# Shaping a minibinder against methyl-accepting chemotaxis protein 4

The starting design is a 69-residue minibinder with three helices. Its second helix lies across a partly hydrophobic patch on the target, methyl-accepting chemotaxis protein 4 from Hyphomicrobiales, while its first meets the target's N-terminal segment.

Target sequence: MIKSKIAVLLITGLSMAGSTTAFAAERGSADEATAMLDKAVAHYQSAGADTALADFSATDKGWQDRDLYVFCFDDAGVTVAHGANAKLIGRDLSGLKDADGKEFVMELVSTGKSGGGWVDYRWPNPVSKKIEPKSSVVKSAGDHICGVGIYK

Starting design: QQAPTIEDAIEVLYLAKEEGDKNLFELAKIYLMTVRKMDDEEIERRLRRYERWAERHEVRHGRHGRRRQ

Structure prediction before any mutation:
């Protein structure tokens, strides 16, 4: 199956970590992701949903740091904020499978609604320009579920 | 080791469309939008250009049951 081999190579593009110092400087840590998410939830509470979601998606409001950014879903899995790709806003991603076939969006939503936690999946990295393993911490923010992920 | 190119992702869109693989098509679109900052219109324009090129050069997915008599 030529299609499957091409898609696997494109979607699963692994980076070799041979020059790790530069990659380490460009990658957010789990503690940094958690801190950014806590700031995002506090901002959501203080500024209100509409303002906060717009700020997270804007490139000039300080909600991107290296490969860290905020994303949010409603409870149906529709994107309501995305710091790496504002064009996702309004798209229903609930049925999307990642490169490994994982239906990760509703897991993000349910985990955030159940007191928060971490979810693993594959997603494009806007800094490295590769599709990479990602782990995102999520929690509720009002009627939404917001998260910040790290690229492993 | 190398990041996928725009051309690689457009080729994946073409192949996903030919096979009816809607999930792969969406993943390739998300890559182009997130990483390559393309909008829907630019992606469609590049895909149409690729389709015309593929028709002229007979770039097709193999189908095991297809043979010339």
């Amino acid at each position: 199956m030529i299609k499957s081999k091409i898609a696997v190579l494109l979607i699963t593009g692994l980076s070799m970590a041979g020059s790790t110092t530069a990659f380490a400087a460009e990658r957010g840590s789990a503690d940094e992701a958690t801190a950014m998410l806590d700031k995002a939830v506090a901002h959501y509470q203080s500024a209100g949903a509409d303002t906060a979601l717009a700020d997270f998606s804007a490139t000039d409001k300080g909600w991107q740091d290296r490969d860290l950014y905020v994303f949010c879903f409603d409870d149906a899995g529709v994107t309501v904020a995305h710091g790496a790709n504002a064009k996702l806003i309004g798209r229903d991603l609930s049925g999307l499978k990642d490169a490994d076939g994982k239906e990760f969006v509703m897991e993000l939503v349910s985990t955030g609604k159940s007191g928060g936690g971490w979810v693993d999946y594959r997603w494009p990295n806007p800094v490295s320009k590769k599709i990479e393993p990602k782990s995102s911490v999520v929690k509720s923010a009002g009627d939404h579920i917001c998260g910040v992920g790290i690229y492993k | 080791q190398q990041a996928p190119t725009i051309e690689d992702a457009i080729e994946v869109l073409y192949l996903a469309k030919e096979e009816g693989d809607k999930n792969l098509f969406e993943l390739a679109k998300i890559y182009l939008m997130t990483v390559r900052k393309m909008d829907d219109e630019e992606i469609e324009r590049r895909l149409r250009r690729y389709e015309r090129w593929a028709e002229r050069h007979e770039v097709r997915h193999g189908r095991h049951g297809r043979r010339r008599q």

Binder L27, I30, Y31 and T34 form the middle of the interface, facing target L96, W123 and P124, with polar contacts around the rim. All structures and outcomes here are computed predictions, untested by experiment. Each mutant is built from and compared with the working design, the best so far.

## The turn into helix 2

The first mutant combines D21→E and N23→T. D21 has no steady contact, while N23 rests against target K97 and hydrogen-bonds to its backbone. Keep or toss?

Result: Toss; predicted binding worsens sharply, with no reliable placement on the target. Threonine may be too short to make asparagine's hydrogen bond.

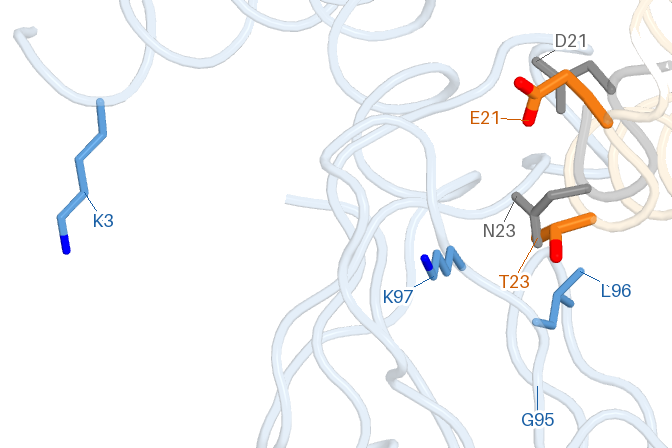
N23→T and D21→E near target K3, G95, L96 and K97, with old side chains gray, new ones orange and target residues blue. Each close-up shows one of several predicted models, with close polar atoms joined by dashes; only those that persist from model to model count as bonds in the text.

E19 forms a salt bridge with target K3. What is the expected effect of E19→D together with D21→W in the loop?

Result: Expected to diminish binding greatly. No dependable complex emerges. Aspartate may fall short of the lysine, or losing D21 may upset the turn.

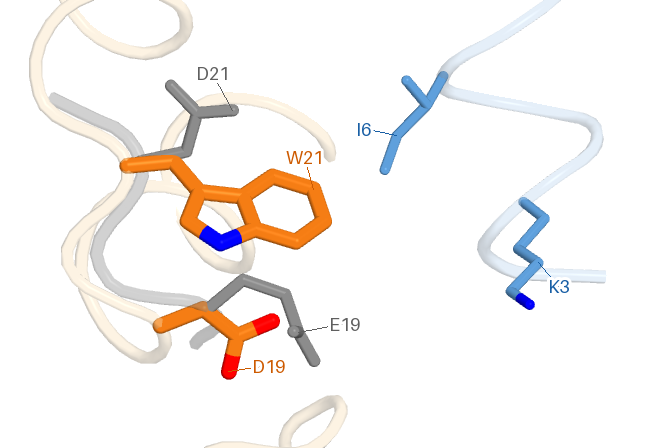
E19→D and D21→W with target K3 and I6.

## The hydrophobic face of helix 2

A3 touches target K129. Y31 lies against target P124 and I131 and hydrogen-bonds to the backbone of target K129. Is A3→I with Y31→F an improvement?

Result: Yes, a predicted improvement, and both replacements are carried forward. I3 reaches target K129 and K130. F31 loses the hydrogen bond, keeps its packing and adds target L9, while V35 leaves target P124. These nonpolar surroundings may suit a ring without a hydroxyl, though either replacement could be responsible.

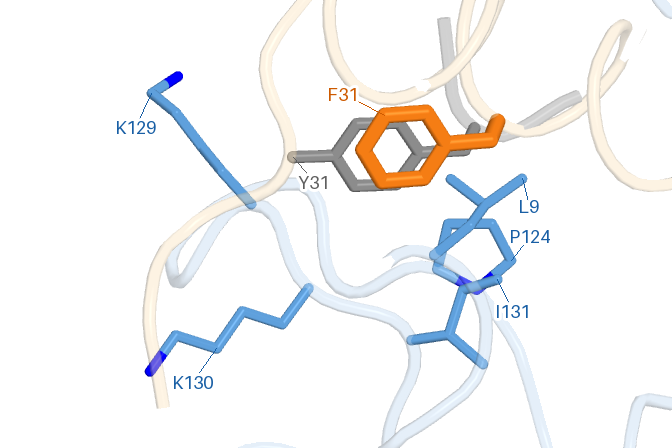
Y31→F among target L9, P124, K129 and I131.

L27 sits against target L96 and D98, and M38 grazes target K87. With L27→W and M38→Q, is binding stronger or weaker?

Result: Predicted to be much weaker. W27 contacts target L96, F104, W123 and I131 and hydrogen-bonds to the target's K97 backbone, while Q38 stays peripheral. However, the binder shifts, breaking links from Q1 to target K130 and from E11 to target K5. The large ring probably fits only by displacing the rest.

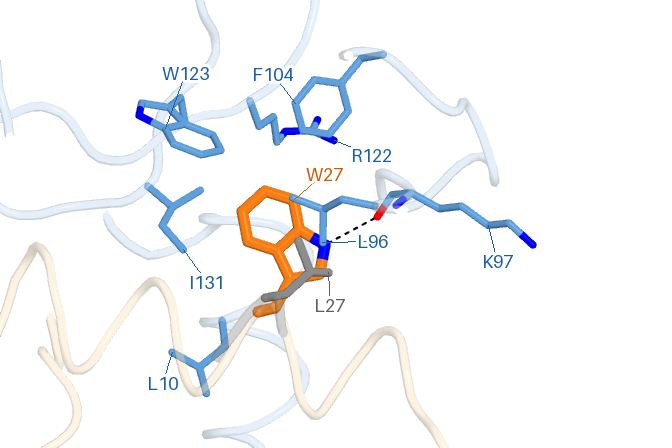
L27→W with target L96, K97, F104, W123 and I131.

I30 leans on target W123, and V35 on target K129. I30→V with V35→M: keep or toss?

Result: Toss; modelled binding is far worse, and the binder's position becomes uncertain. Valine may leave a gap beside the tryptophan, or methionine may crowd its neighbours.

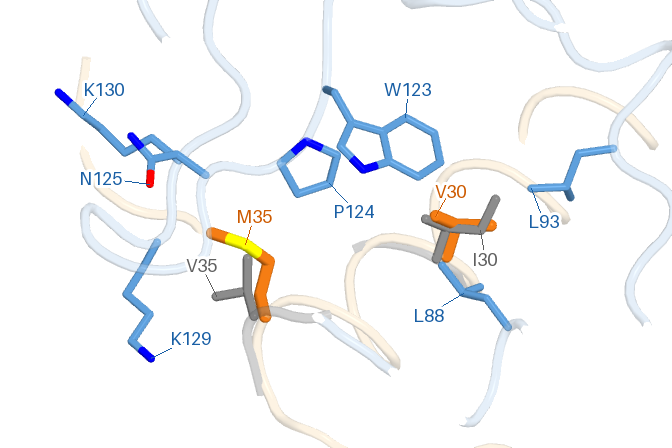
I30→V and V35→M near target L88, W123, P124 and K129.

Q2 brushes target K130, while E26 now pairs with target R91 and touches target L96. What should Q2→D with E26→W do to binding?

Result: Expected to diminish it. D2 only skims target T12 and K130. W26 lies against target R91 without a salt bridge, M33 loses that arginine, and F31 loses target P124. Aromatic bulk seems a poor substitute for the charge pair.

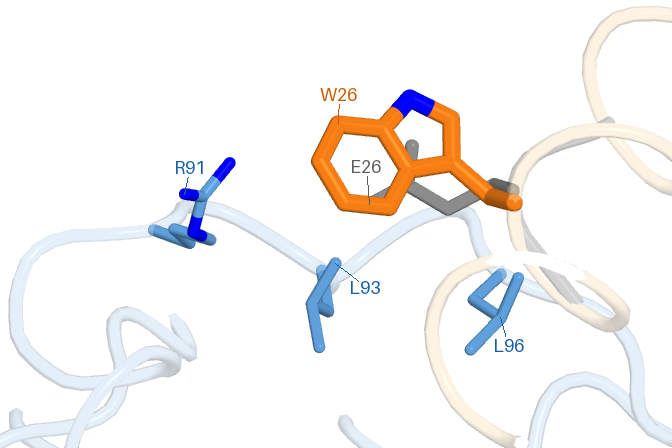
E26→W beside target R91, L93 and L96.

## Helix 1 and the flanking loops

E11 forms a salt bridge with target K5, and D39 touches target K87. Does E11→Y with D39→Y improve binding?

Result: No, a large predicted regression, with no trustworthy binding mode. Removing acidic side chains beside lysines may cost electrostatic attraction, and the rings may fit poorly.

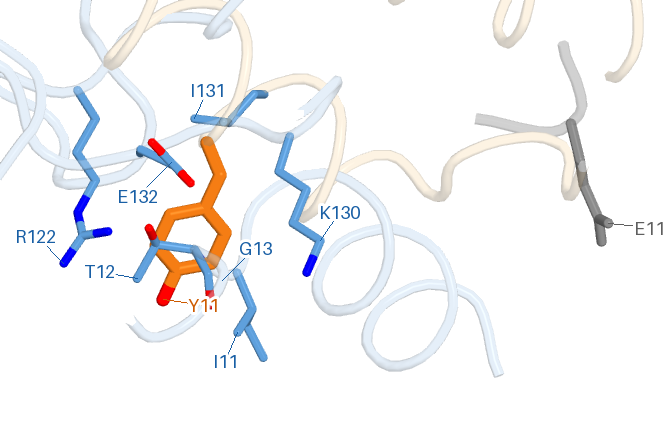
E11→Y laid onto the earlier design's pose, with target T12, R122, K130 and E132.

Next, E11→N neutralizes the partner of target K5, and L27→I reshapes the side chain facing target L96 and D98. Stronger or weaker?

Result: Weaker, as modelled. N11 trades the salt bridge for contact with target I6, and I27 keeps only target L96. P4, V12 and F31 all lose target L9, suggesting a looser hold on the target's N-terminal helix.

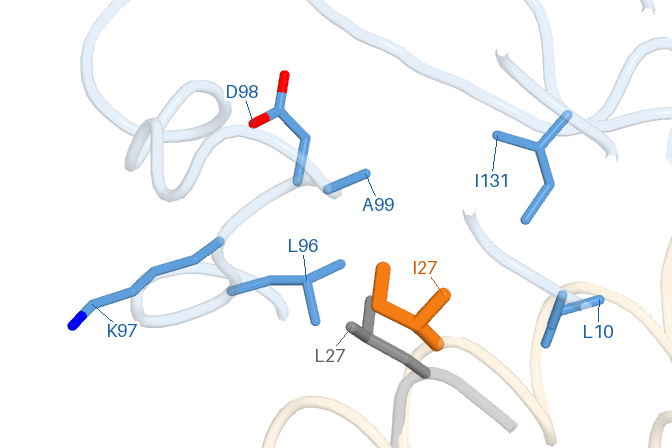
L27→I near target L96, K97 and D98.

A9 just reaches target L9, and E11 pairs with target K5. A9→P with E11→D: keep or toss?

Result: Toss; predicted binding worsens. Neither new residue holds a steady contact, and the binder moves, costing Q1, I3 and P4 contacts. Proline may distort helix 1, while aspartate keeps the charge but perhaps lacks the reach.

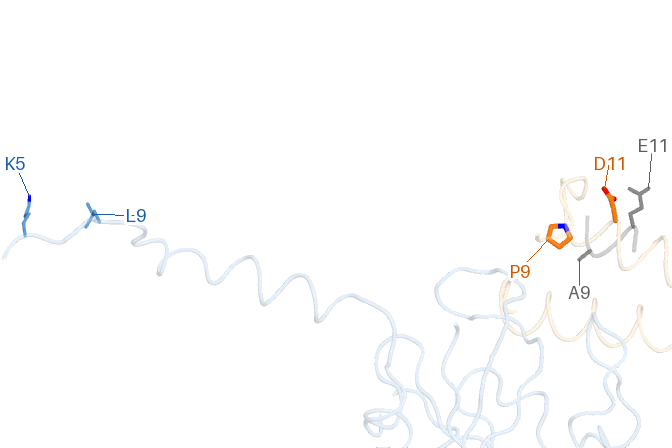
E11→D and A9→P with target K5 and L9.

I3 touches target K129 and K130, and D39 touches target K87. What is the expected effect of I3→A with D39→S?

Result: Essentially none is expected, so the working design stays. A3 reaches both lysines, and S39 only grazes target K87. Since isoleucine appears dispensable, F31 probably accounts for the earlier gain.

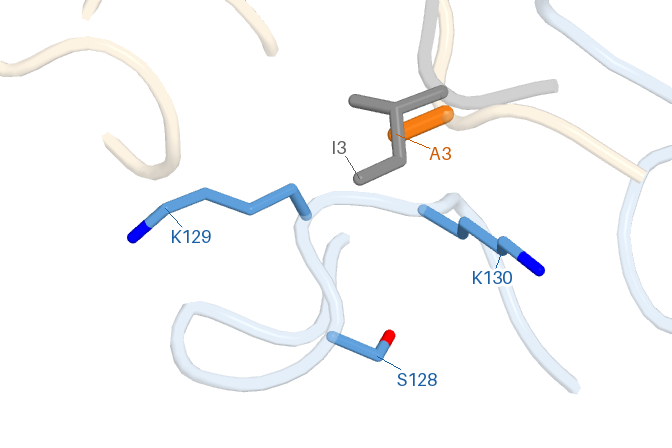
I3→A beside target S128, K129 and K130.

L15 now rests on target I2, while R36 has no lasting contact. Is L15→V with R36→Y an improvement?

Result: Yes, a predicted improvement, and both join the working design. V15 still touches target I2, and Y36 finds no steady partner, so the contacts do not explain the gain.

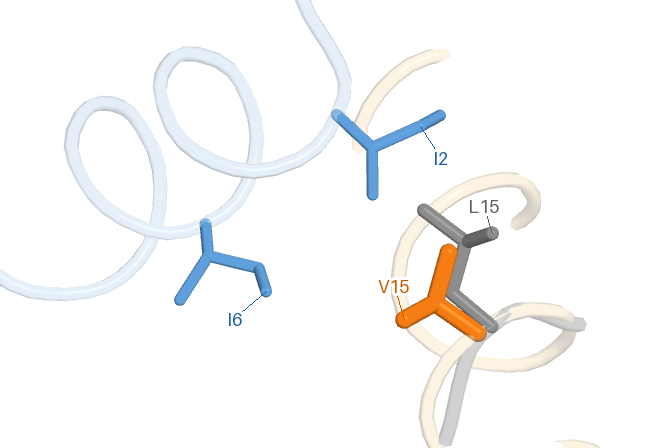
L15→V with target I2 and I6.

## Helix 2 and its surroundings

I30 now nestles among target L88, W123 and P124, and V35 meets target K129. With I30→L and V35→D, stronger or weaker?

Result: Predicted to be far weaker, without a convincing docked arrangement. Leucine's different branching may fit badly, or aspartate may be costly to bury, even beside a lysine.

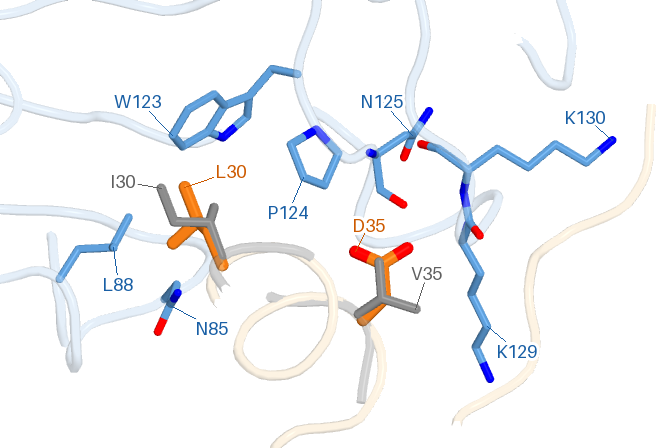
I30→L and V35→D laid onto the earlier design's pose, with target L88, W123, P124 and K129.

M38 brushes target K87, and E58 has no stable contact. M38→L with E58→G: keep or toss?

Result: Either; predicted binding is about the same, and the working design stays. L38 and G58 remain just as peripheral, which probably explains the tolerance.

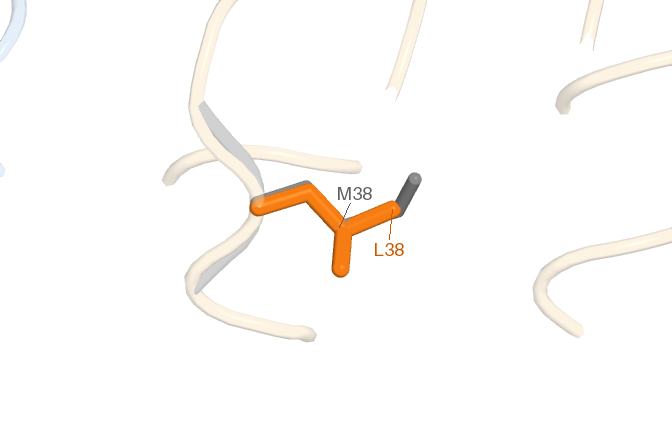
M38→L, with no target residue close enough to draw.

V15 touches target I2, and D40 forms a salt bridge with target R91. What effect should V15→F with D40→Y have?

Result: Little or none is expected, and neither is carried forward. F15 keeps target I2, while Y40 lies against target R91 and hydrogen-bonds to it. E26 gains a salt bridge to that arginine, but M33 loses touch with it and E11 loses its bridge to target K5. Gains and losses may cancel.

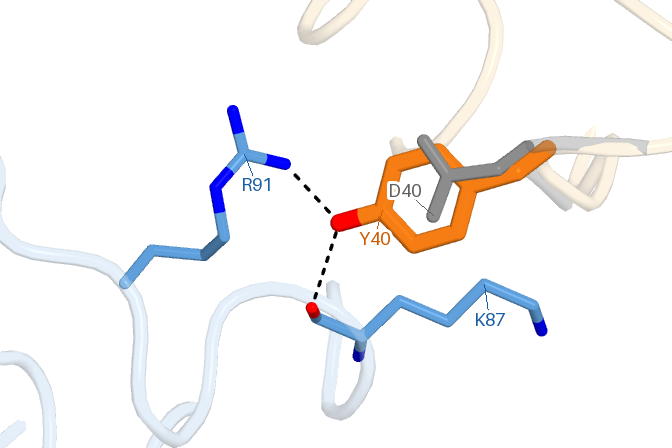
D40→Y beside target K87 and R91.

V12 contacts target K5, I6 and L9. T34 hydrogen-bonds to target N85 and touches target P124. Does V12→E with T34→W improve binding?

Result: No, a large predicted regression. E12 adds hydrogen bonds to target S4 and the target's K5 backbone. W34 hydrogen-bonds to target Y69 and reaches target H82, L88, L93, L96 and W123. Yet the binder shifts, and P4, E11 and N23 lose packing. As at position 27, tryptophan may gain local contacts at the expense of overall fit.

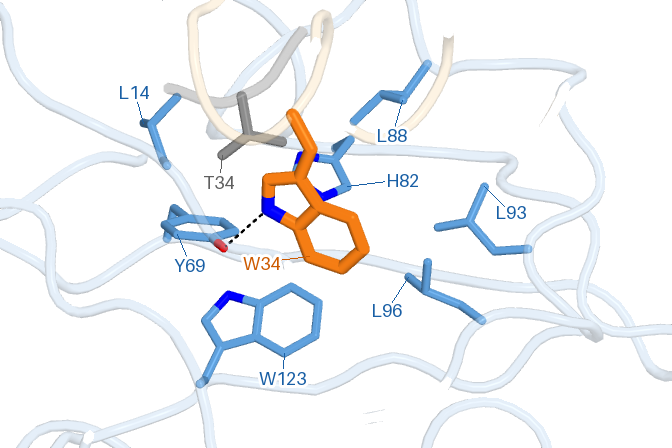
T34→W among target Y69, H82, L88, L93, L96 and W123.

T34→I replaces the same threonine beside target N85 and P124, and R48→K changes a helix 3 residue with no steady contact. Stronger or weaker?

Result: Predicted to be stronger, and both are carried forward. I34 gives up the hydrogen bond and settles among target H82, A84, L88, W123, P124 and P126. M33 gains target L88 as I30 loses it, and the M33 backbone hydrogen-bonds to target N85. E26 pairs with target R91. K48 stays unengaged, so filling a hydrophobic pocket is the likelier explanation, although I34 is not tested alone.

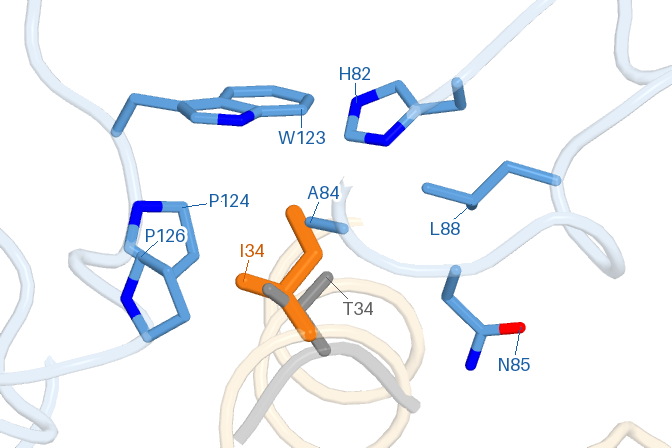
T34→I among target H82, A84, N85, L88, W123, P124 and P126.

N23 hydrogen-bonds to the backbone of target K97, and V35 touches target K129. N23→D with V35→D: keep or toss?

Result: Toss; predicted binding falls steeply, leaving no reliable complex. Aspartate cannot donate a hydrogen bond as asparagine can, and at position 35 it may spoil nonpolar packing.

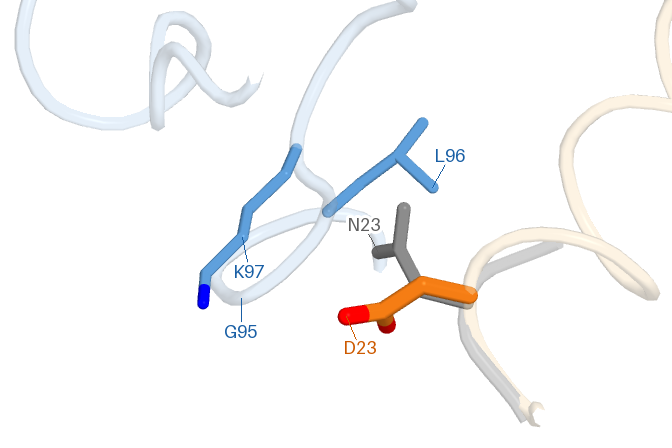
N23→D laid onto the earlier design's pose, with target G95, L96 and K97.

L27 meets target L96 and D98, and I30 meets target W123. What is the expected effect of L27→E with I30→Y?

Result: Expected to diminish binding greatly, with no clear placement. Glutamate may be repelled by target D98, and tyrosine may be too large for its site.

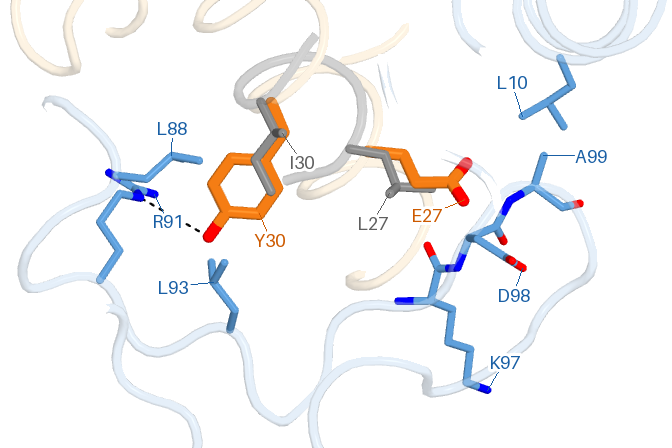
I30→Y and L27→E near target L88, R91, L93 and D98.

## The whole interface

The best design overall carries A3→I, L15→V, Y31→F, T34→I, R36→Y and R48→K. It is predicted to bind far better than the starting design, with a confidently modelled interface.

Final design: QQIPTIEDAIEVLYVAKEEGDKNLFELAKIFLMIVYKMDDEEIERRLKRYERWAERHEVRHGRHGRRRQ

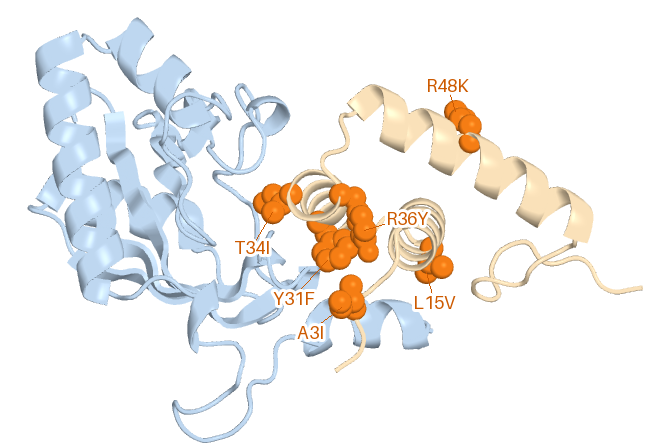
The final complex, with the target pale blue, the binder pale orange and side chains that differ from the start as orange spheres.

The predictions favor a snug hydrophobic face on helix 2: leucine at 27 against target L96, isoleucine at 30 and 34 around target W123, phenylalanine at 31 between target L9, P124 and I131, and valine at 35 against target K129.

At the rim, they favor asparagine at 23 for the target's K97 backbone, glutamate at 11 for target K5, and glutamate at 26 for target R91. Positions 3, 38, 40 and 58 appear more forgiving.

Because replacements come in pairs, individual blame is tentative. Still, the predictions argue against tryptophan at 26, 27 or 34, acidic residues at 27 or 35, reshaping I30, proline in helix 1, and disturbing the turn into helix 2. They favor side chains that fill the available space while leaving the binder seated where it is.